# Nanobody replacements against a PqqD family peptide chaperone

The target was the HPr-rel-A system PqqD family peptide chaperone from Thioalkalivibrio.

Target sequence: MSRRRWQRTDGLQQRTLGQECVVFHPGAGTTHLLTPAAAALMDGLAKGVAMDEAALARHLGLSEKDAEAELGRWLSSLQTADLIREHP

Starting nanobody sequence: QLQLVESGGGLVQAGGSMRLSCAASGSISSKYMGWHRQAPGKQRELVAAILGEFTYQHDSVKGRFTISRDNTKNTVYLQMNSLKVEDTAVYYCARLAFFPSDPDYWGQGTQVTVSS

All structures and binding outcomes described here were computed by a model, and none was measured.

## The CDR1 and CDR3 loops

The first candidate carried S30->R in the binder's CDR1 (residues are numbered sequentially along each chain). The prediction placed it below the starting nanobody, which remained the working design. S30 had only grazed target D66, A69, E70 and W74. Arginine might seem a natural partner for the acidic residues there, but the model could not place this candidate reliably, so no new contacts were available to explain the loss.

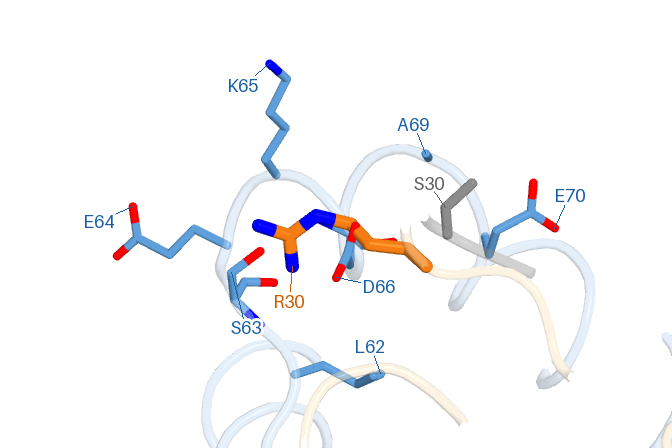
S30->R is laid onto the earlier pose near target D66, A69 and E70, with the old side chain gray, the new one orange and target residues blue. Throughout, dashed lines are the polar contacts of just the one model drawn; the text follows the consensus of the predictions, so the two can differ.

The replacement F99->G, in CDR3, was a predicted step back from the working design. F99 had rested against target H32, L34, S77, L78, A81 and L83, a largely nonpolar patch, and with glycine no dependable pose emerged. Removing the side chain probably left that patch uncovered, and may also have loosened the loop.

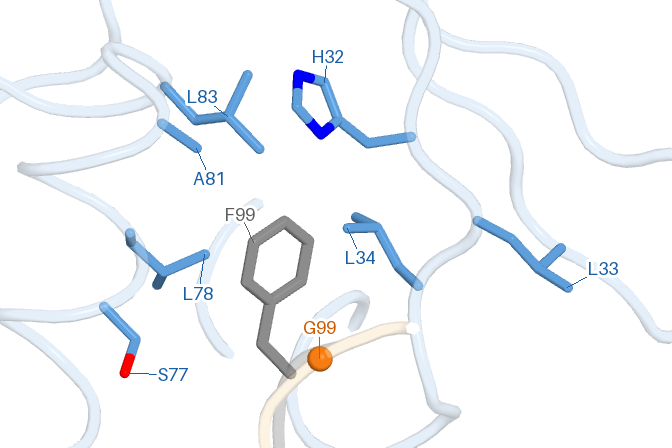
F99->G is laid onto the earlier pose beside target H32, L34, L78, A81 and L83.

The next candidate combined S29->T, Y32->F, A97->L and F98->Y, and modelled binding moved downward. Binder S29 and A97 had made only glancing contact, with target D66 and T35 respectively. Binder Y32 had lain against target T35 and A37, hydrogen-bonding to the A37 backbone, while F98 had covered target A37, A38, L41 and W74. The new complex was too uncertain to read, and no single replacement could be blamed.

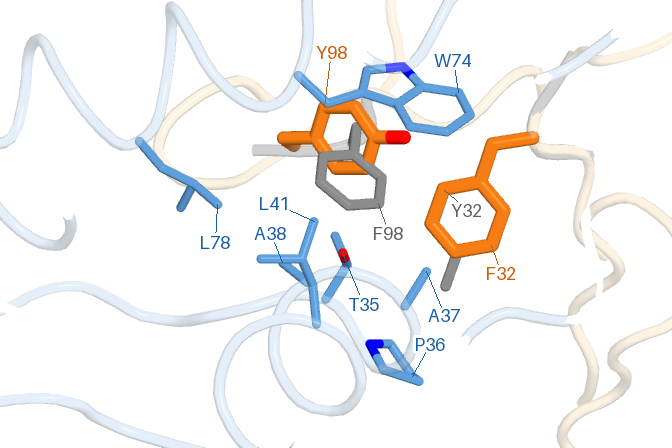
F98->Y and Y32->F are laid onto the earlier pose near target T35, A37, L41 and W74.

With A97->N, the model ranked the candidate far above the working design. Asparagine, like alanine, merely brushed target T35, and the new contact lay elsewhere: a backbone hydrogen bond between binder D59 and target Q19. The local contacts did not explain so large a gain, although an effect on the shape of CDR3 was possible. N97 was carried forward in the new working design.

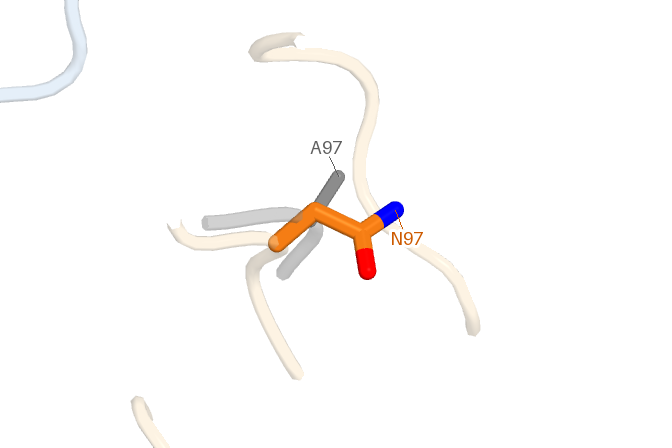
A97->N is shown in close-up, with no target residue near enough to be drawn.

## Around target P36, H32 and T35

Y56->I, in CDR2, came out as a large predicted regression. In the working design, Y56 had hydrogen-bonded to target Q19 and leaned on P36, whereas the isoleucine candidate had no trustworthy pose. Flat aromatic rings often sit well against proline, and a shorter, branched side chain probably could not supply the same surface.

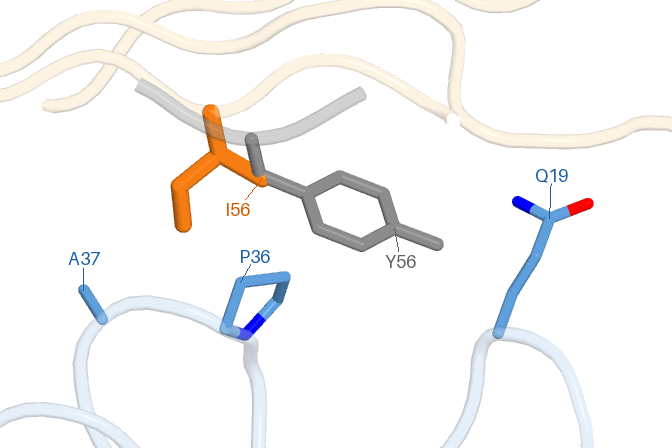
Y56->I is shown with target Q19, P36 and A37.

After F99->Y, computed binding fell relative to the working design. Tyrosine kept the phenylalanine's contacts with target H32, L34, S77, L78, A81 and L83, and even added a hydrogen bond to H32. A hydroxyl must give up water to enter a mostly nonpolar site, and the new bond may not have repaid that cost. F99 stayed.

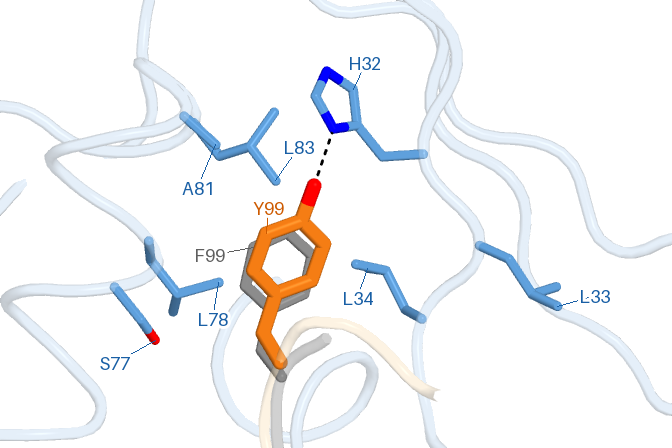
F99->Y is shown among target H32, L34, S77, L78, A81 and L83.

The candidate with N97->D was predicted to lie far below the working design. Where asparagine had only skimmed target T35, aspartate made a backbone hydrogen bond to it and a salt bridge with target R73. Meanwhile, binder F99 lost contact with target S77, and binder S101 with target L33. One reading is that the charge drew CDR3 away from a better arrangement, so that an attractive local bond came at its neighbours' expense.

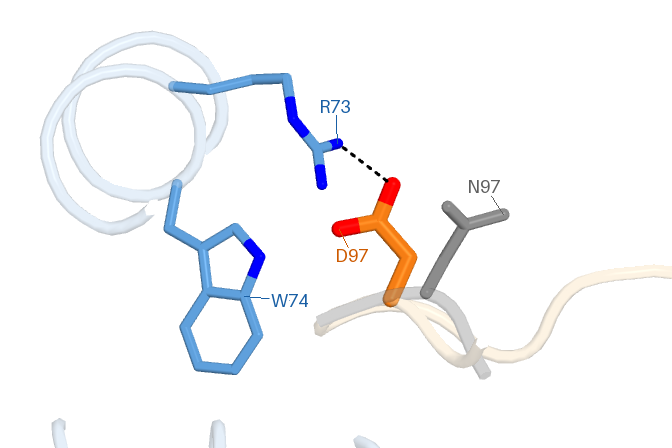
N97->D is shown with target R73 and W74.

## The target helices around D66 and W74

Together, S30->R, E53->G, Y56->F and F98->I gave a predicted improvement, and all four entered the working design. The pose shifted. Binder S30 had touched target D66; R30 formed a salt bridge with it and also lay against K65, despite their like charges. G53 gave up the backbone hydrogen bond and packing that E53 had made with target G61. F56 lost the tyrosine's hydrogen bond to target Q19 but held a ring against Q19 and P36.

Binder I98 still bonded to target T35 through its backbone and touched A38 and W74, but exchanged the phenylalanine's contacts with A37, L41 and L60 for S77 and L78. Elsewhere, binder Y32 gained hydrogen bonds to target T35 and E70 and contact with W74. Binder K31 lost its salt bridge to target E70, and binder F54 left target A37 and A40. This candidate alone could not show which replacement deserved credit.

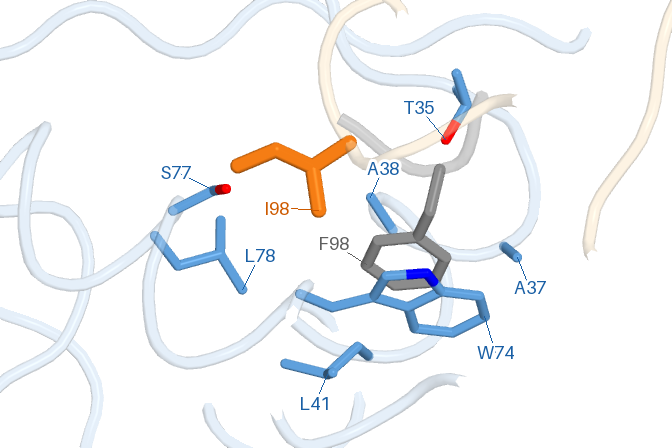
F98->I is shown with target T35, A38, L41, W74, S77 and L78.

The reversal R30->S lowered modelled binding, so R30 was kept. Serine still touched target D66 but lost the salt bridge. The pose shifted again, and binder Y32 lost its recently acquired contacts with target T35, E70 and W74. Bonds gained by binder S29, K31 and G53 apparently did not compensate. Arginine therefore helped here although it had hurt the starting design, which suggests that its value depended on the surrounding residues and the pose they allowed.

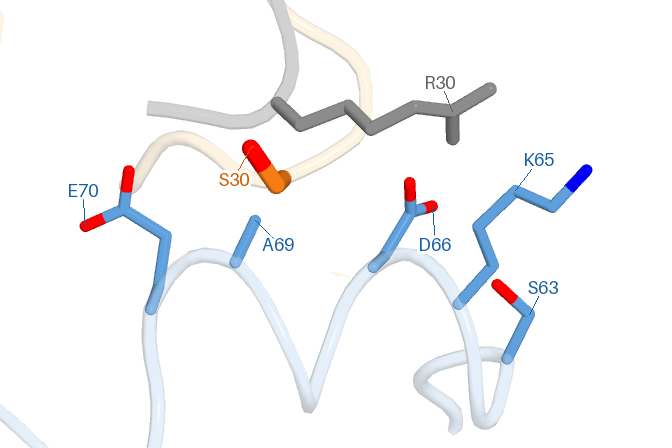
R30->S is shown near target K65, D66, A69 and E70.

## Along target H32 to T35

For I98->P, the prediction fell below the working design. Proline preserved backbone hydrogen bonding with target T35 and contact with W74, but no longer reached A38, S77 or L78. Although binder R30, L51 and F54 picked up contacts elsewhere, the compact ring probably filled the space between the target's helices less well than isoleucine.

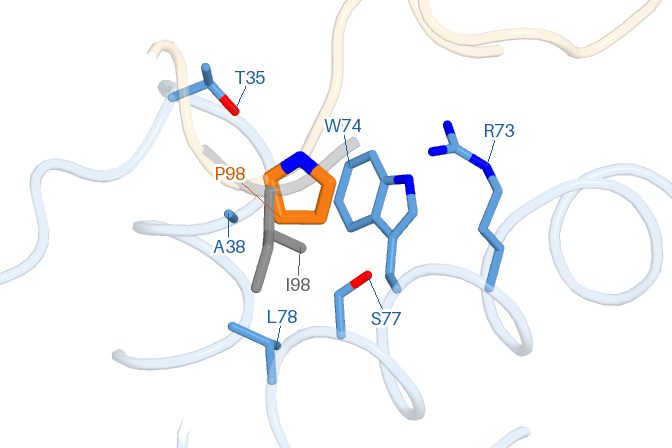
I98->P is shown with target T35, A38, W74, S77 and L78.

F99->L registered as a large setback in the model. Leucine touched only target L78, in place of the ring's contacts with H32, L34, A81 and L83. Binder Y32 and N97 also lost hydrogen bonds to target T35, though I98 gained one and N97 bonded to target R73. Nonpolar character alone seemed insufficient here, and the reach and flat shape of phenylalanine probably mattered too.

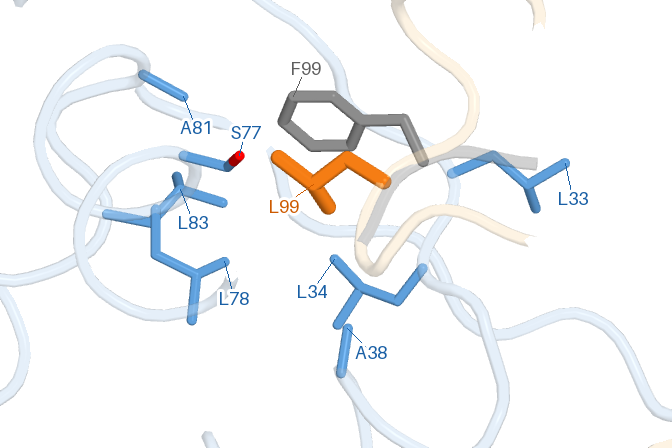
F99->L is shown with target L34, L78, A81 and L83.

With Y32->L, Q57->Y, I98->Y and P100->G combined, predicted binding dropped steeply. The nanobody adopted a different pose. Its L32 met target V22 and L33 instead of T35, A37 and W74, and its Y98 left the helices for target E20, L33, L34 and T35. G100 kept none of proline's contacts with target L33 through T35, and binder position 57 made no consistent contact before or after. The loss could not be assigned to any one replacement, and none was kept.

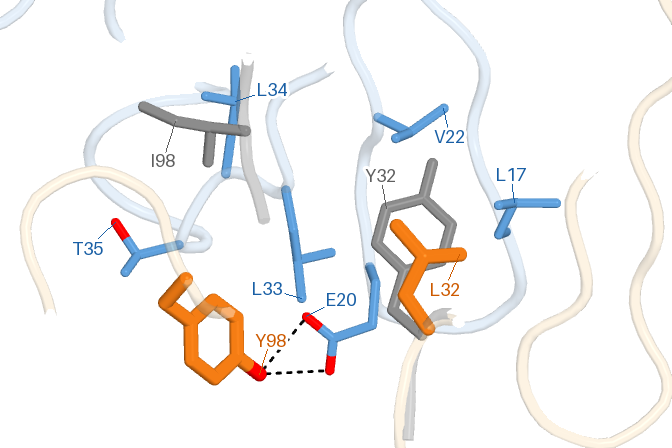
I98->Y and Y32->L are shown near target E20, V22, L33 and T35, with the old binder laid onto the new pose.

## Target E70, R73 and the neighbouring surface

R95->S, in CDR3, placed the candidate below the working design in the prediction. R95 had formed a salt bridge with target E70 while sitting close to the positive R73; serine made no lasting contact with the target. Despite some gains elsewhere, binder Y32 lost its hydrogen bond to target T35, and F99 slipped off target A81 and L83. Relieving the likely repulsion was apparently not worth leaving this site empty.

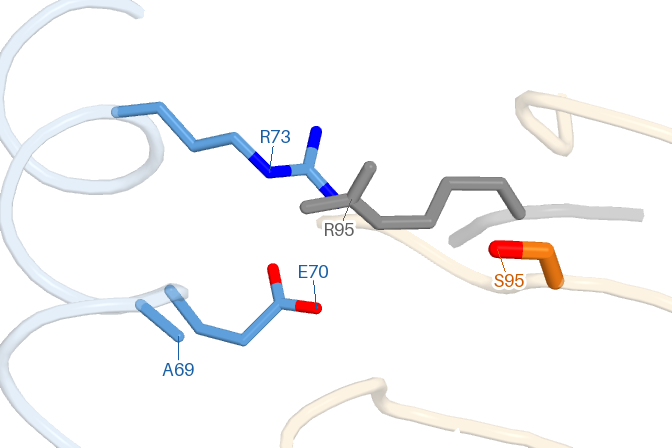
R95->S is shown with target A69, E70 and R73.

Y32->W, in CDR1, was computed to be a large step backward. Tyrosine had fitted against target T35, A37 and W74, with hydrogen bonds to T35, to the A37 backbone and, through its own backbone, to E70. The model found no convincing placement for the tryptophan candidate. Its larger ring system, which lacks the hydroxyl, may have been unable to reproduce that close fit.

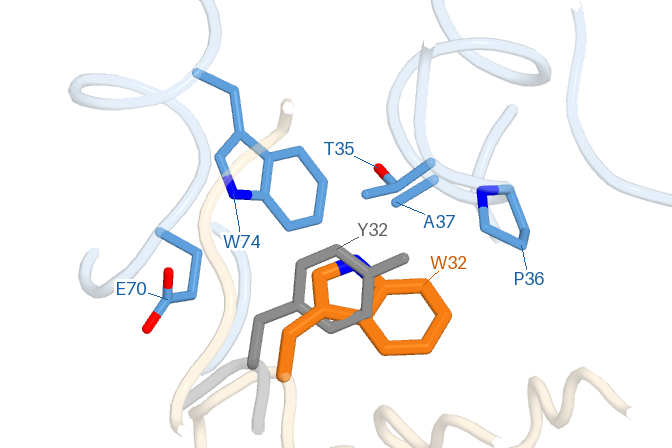
Y32->W is shown with target T35, A37, E70 and W74.

After K31->H, H58->T, I98->T and P100->Y, modelled binding moved sharply down from the working design. Binder K31 and H58 had been marginal contacts, near target E70 and E20 respectively. Binder I98 had nestled among target A38, W74, S77 and L78, and P100 had lain along target L33 through T35. That made the CDR3 replacements the likelier causes, but with four changes and no reliable pose, this remained a guess.

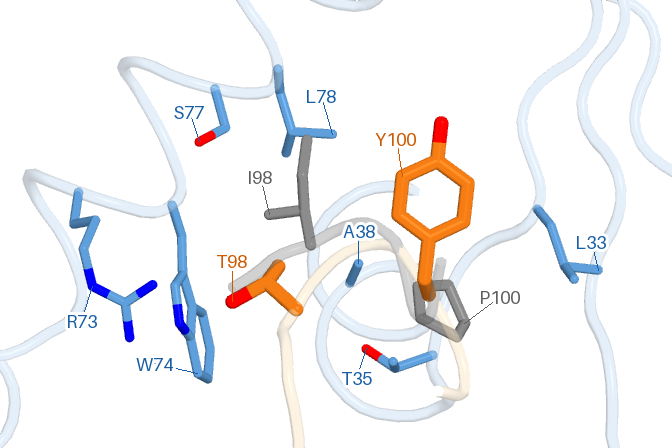
I98->T and P100->Y are shown with target L33, T35, A38, W74 and L78.

The candidate with R95->Y was predicted to stand far above the working design, and took its place. Arginine had paired with target E70 at the price of bringing a positive charge near R73. Tyrosine hydrogen-bonded to both and lay against both, while binder R30 gained contact with target A69. Read alongside the serine result, this suggested that the site favored a neutral polar side chain large enough to engage the two opposite charges.

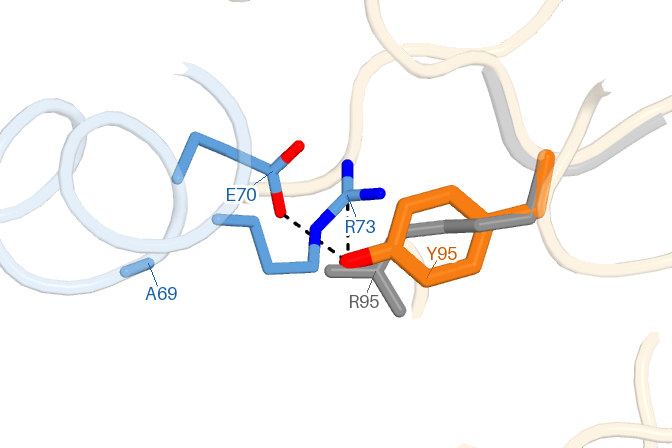
R95->Y is shown with target A69, E70 and R73.

F99->A brought a large predicted decline from that working design and was not kept. Phenylalanine had covered target H32, L34 and A81, whereas alanine only grazed L33 and T35. Binder F56 also lost contact with target E20. A methyl group was presumably too small to cover the patch, in keeping with the glycine and leucine results.

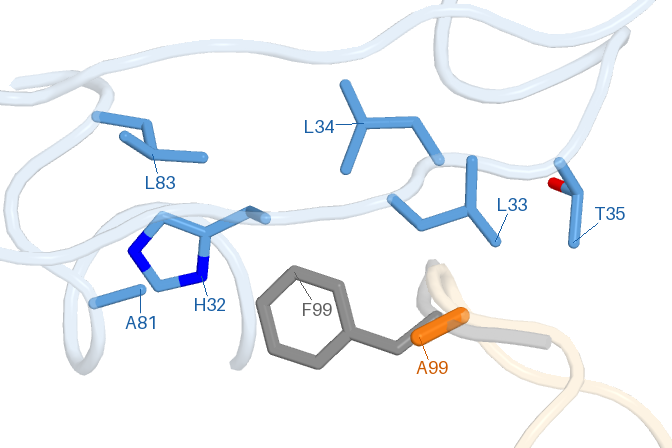
F99->A is shown with target H32, L33, L34, T35 and A81.

## The interface as a whole

The best design in the series was the candidate that introduced Y95. It differed from the start by S30->R, E53->G, Y56->F, R95->Y, A97->N and F98->I. Its predicted binding was far better than the start's, and its interface was modelled with confidence.

Final sequence: QLQLVESGGGLVQAGGSMRLSCAASGSISRKYMGWHRQAPGKQRELVAAILGGFTFQHDSVKGRFTISRDNTKNTVYLQMNSLKVEDTAVYYCAYLNIFPSDPDYWGQGTQVTVSS

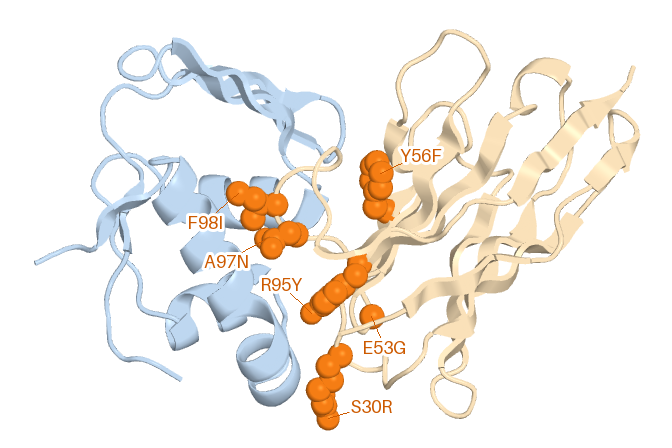
The whole final complex is shown with the target pale blue, the binder pale orange and the side chains that differ from the start as orange spheres.

The predictions favored an interface carried chiefly by CDR3. Binder position 99 preferred phenylalanine against target H32, L34 and A81, with glycine, alanine, leucine and tyrosine all ranking lower. Beside it, I98 joined a backbone hydrogen bond to target T35 with nonpolar contact around W74, though its advantage over phenylalanine was never isolated. P100 lay along target L33 through T35. At binder position 97, asparagine outranked alanine and aspartate, and in the final pose it bonded to target T35 and S77. At position 95, tyrosine spanning target E70 and R73 outranked arginine and serine, while binder D104 supplied a salt bridge to R73.

Outside CDR3, the predictions favored tyrosine at binder position 32, against target T35, A37 and W74, and an aromatic ring at position 56, against target P36. They favored arginine at position 30, paired with target D66, only in the later background. The replacements to avoid were those that shrank F99 or gave it a hydroxyl, enlarged Y32, removed the ring at 56, or put proline at 98 or a negative charge at 97. In these predictions, an added hydrogen bond or salt bridge was not enough by itself: the favored side chains also suited the shape and charge of the surrounding target surface.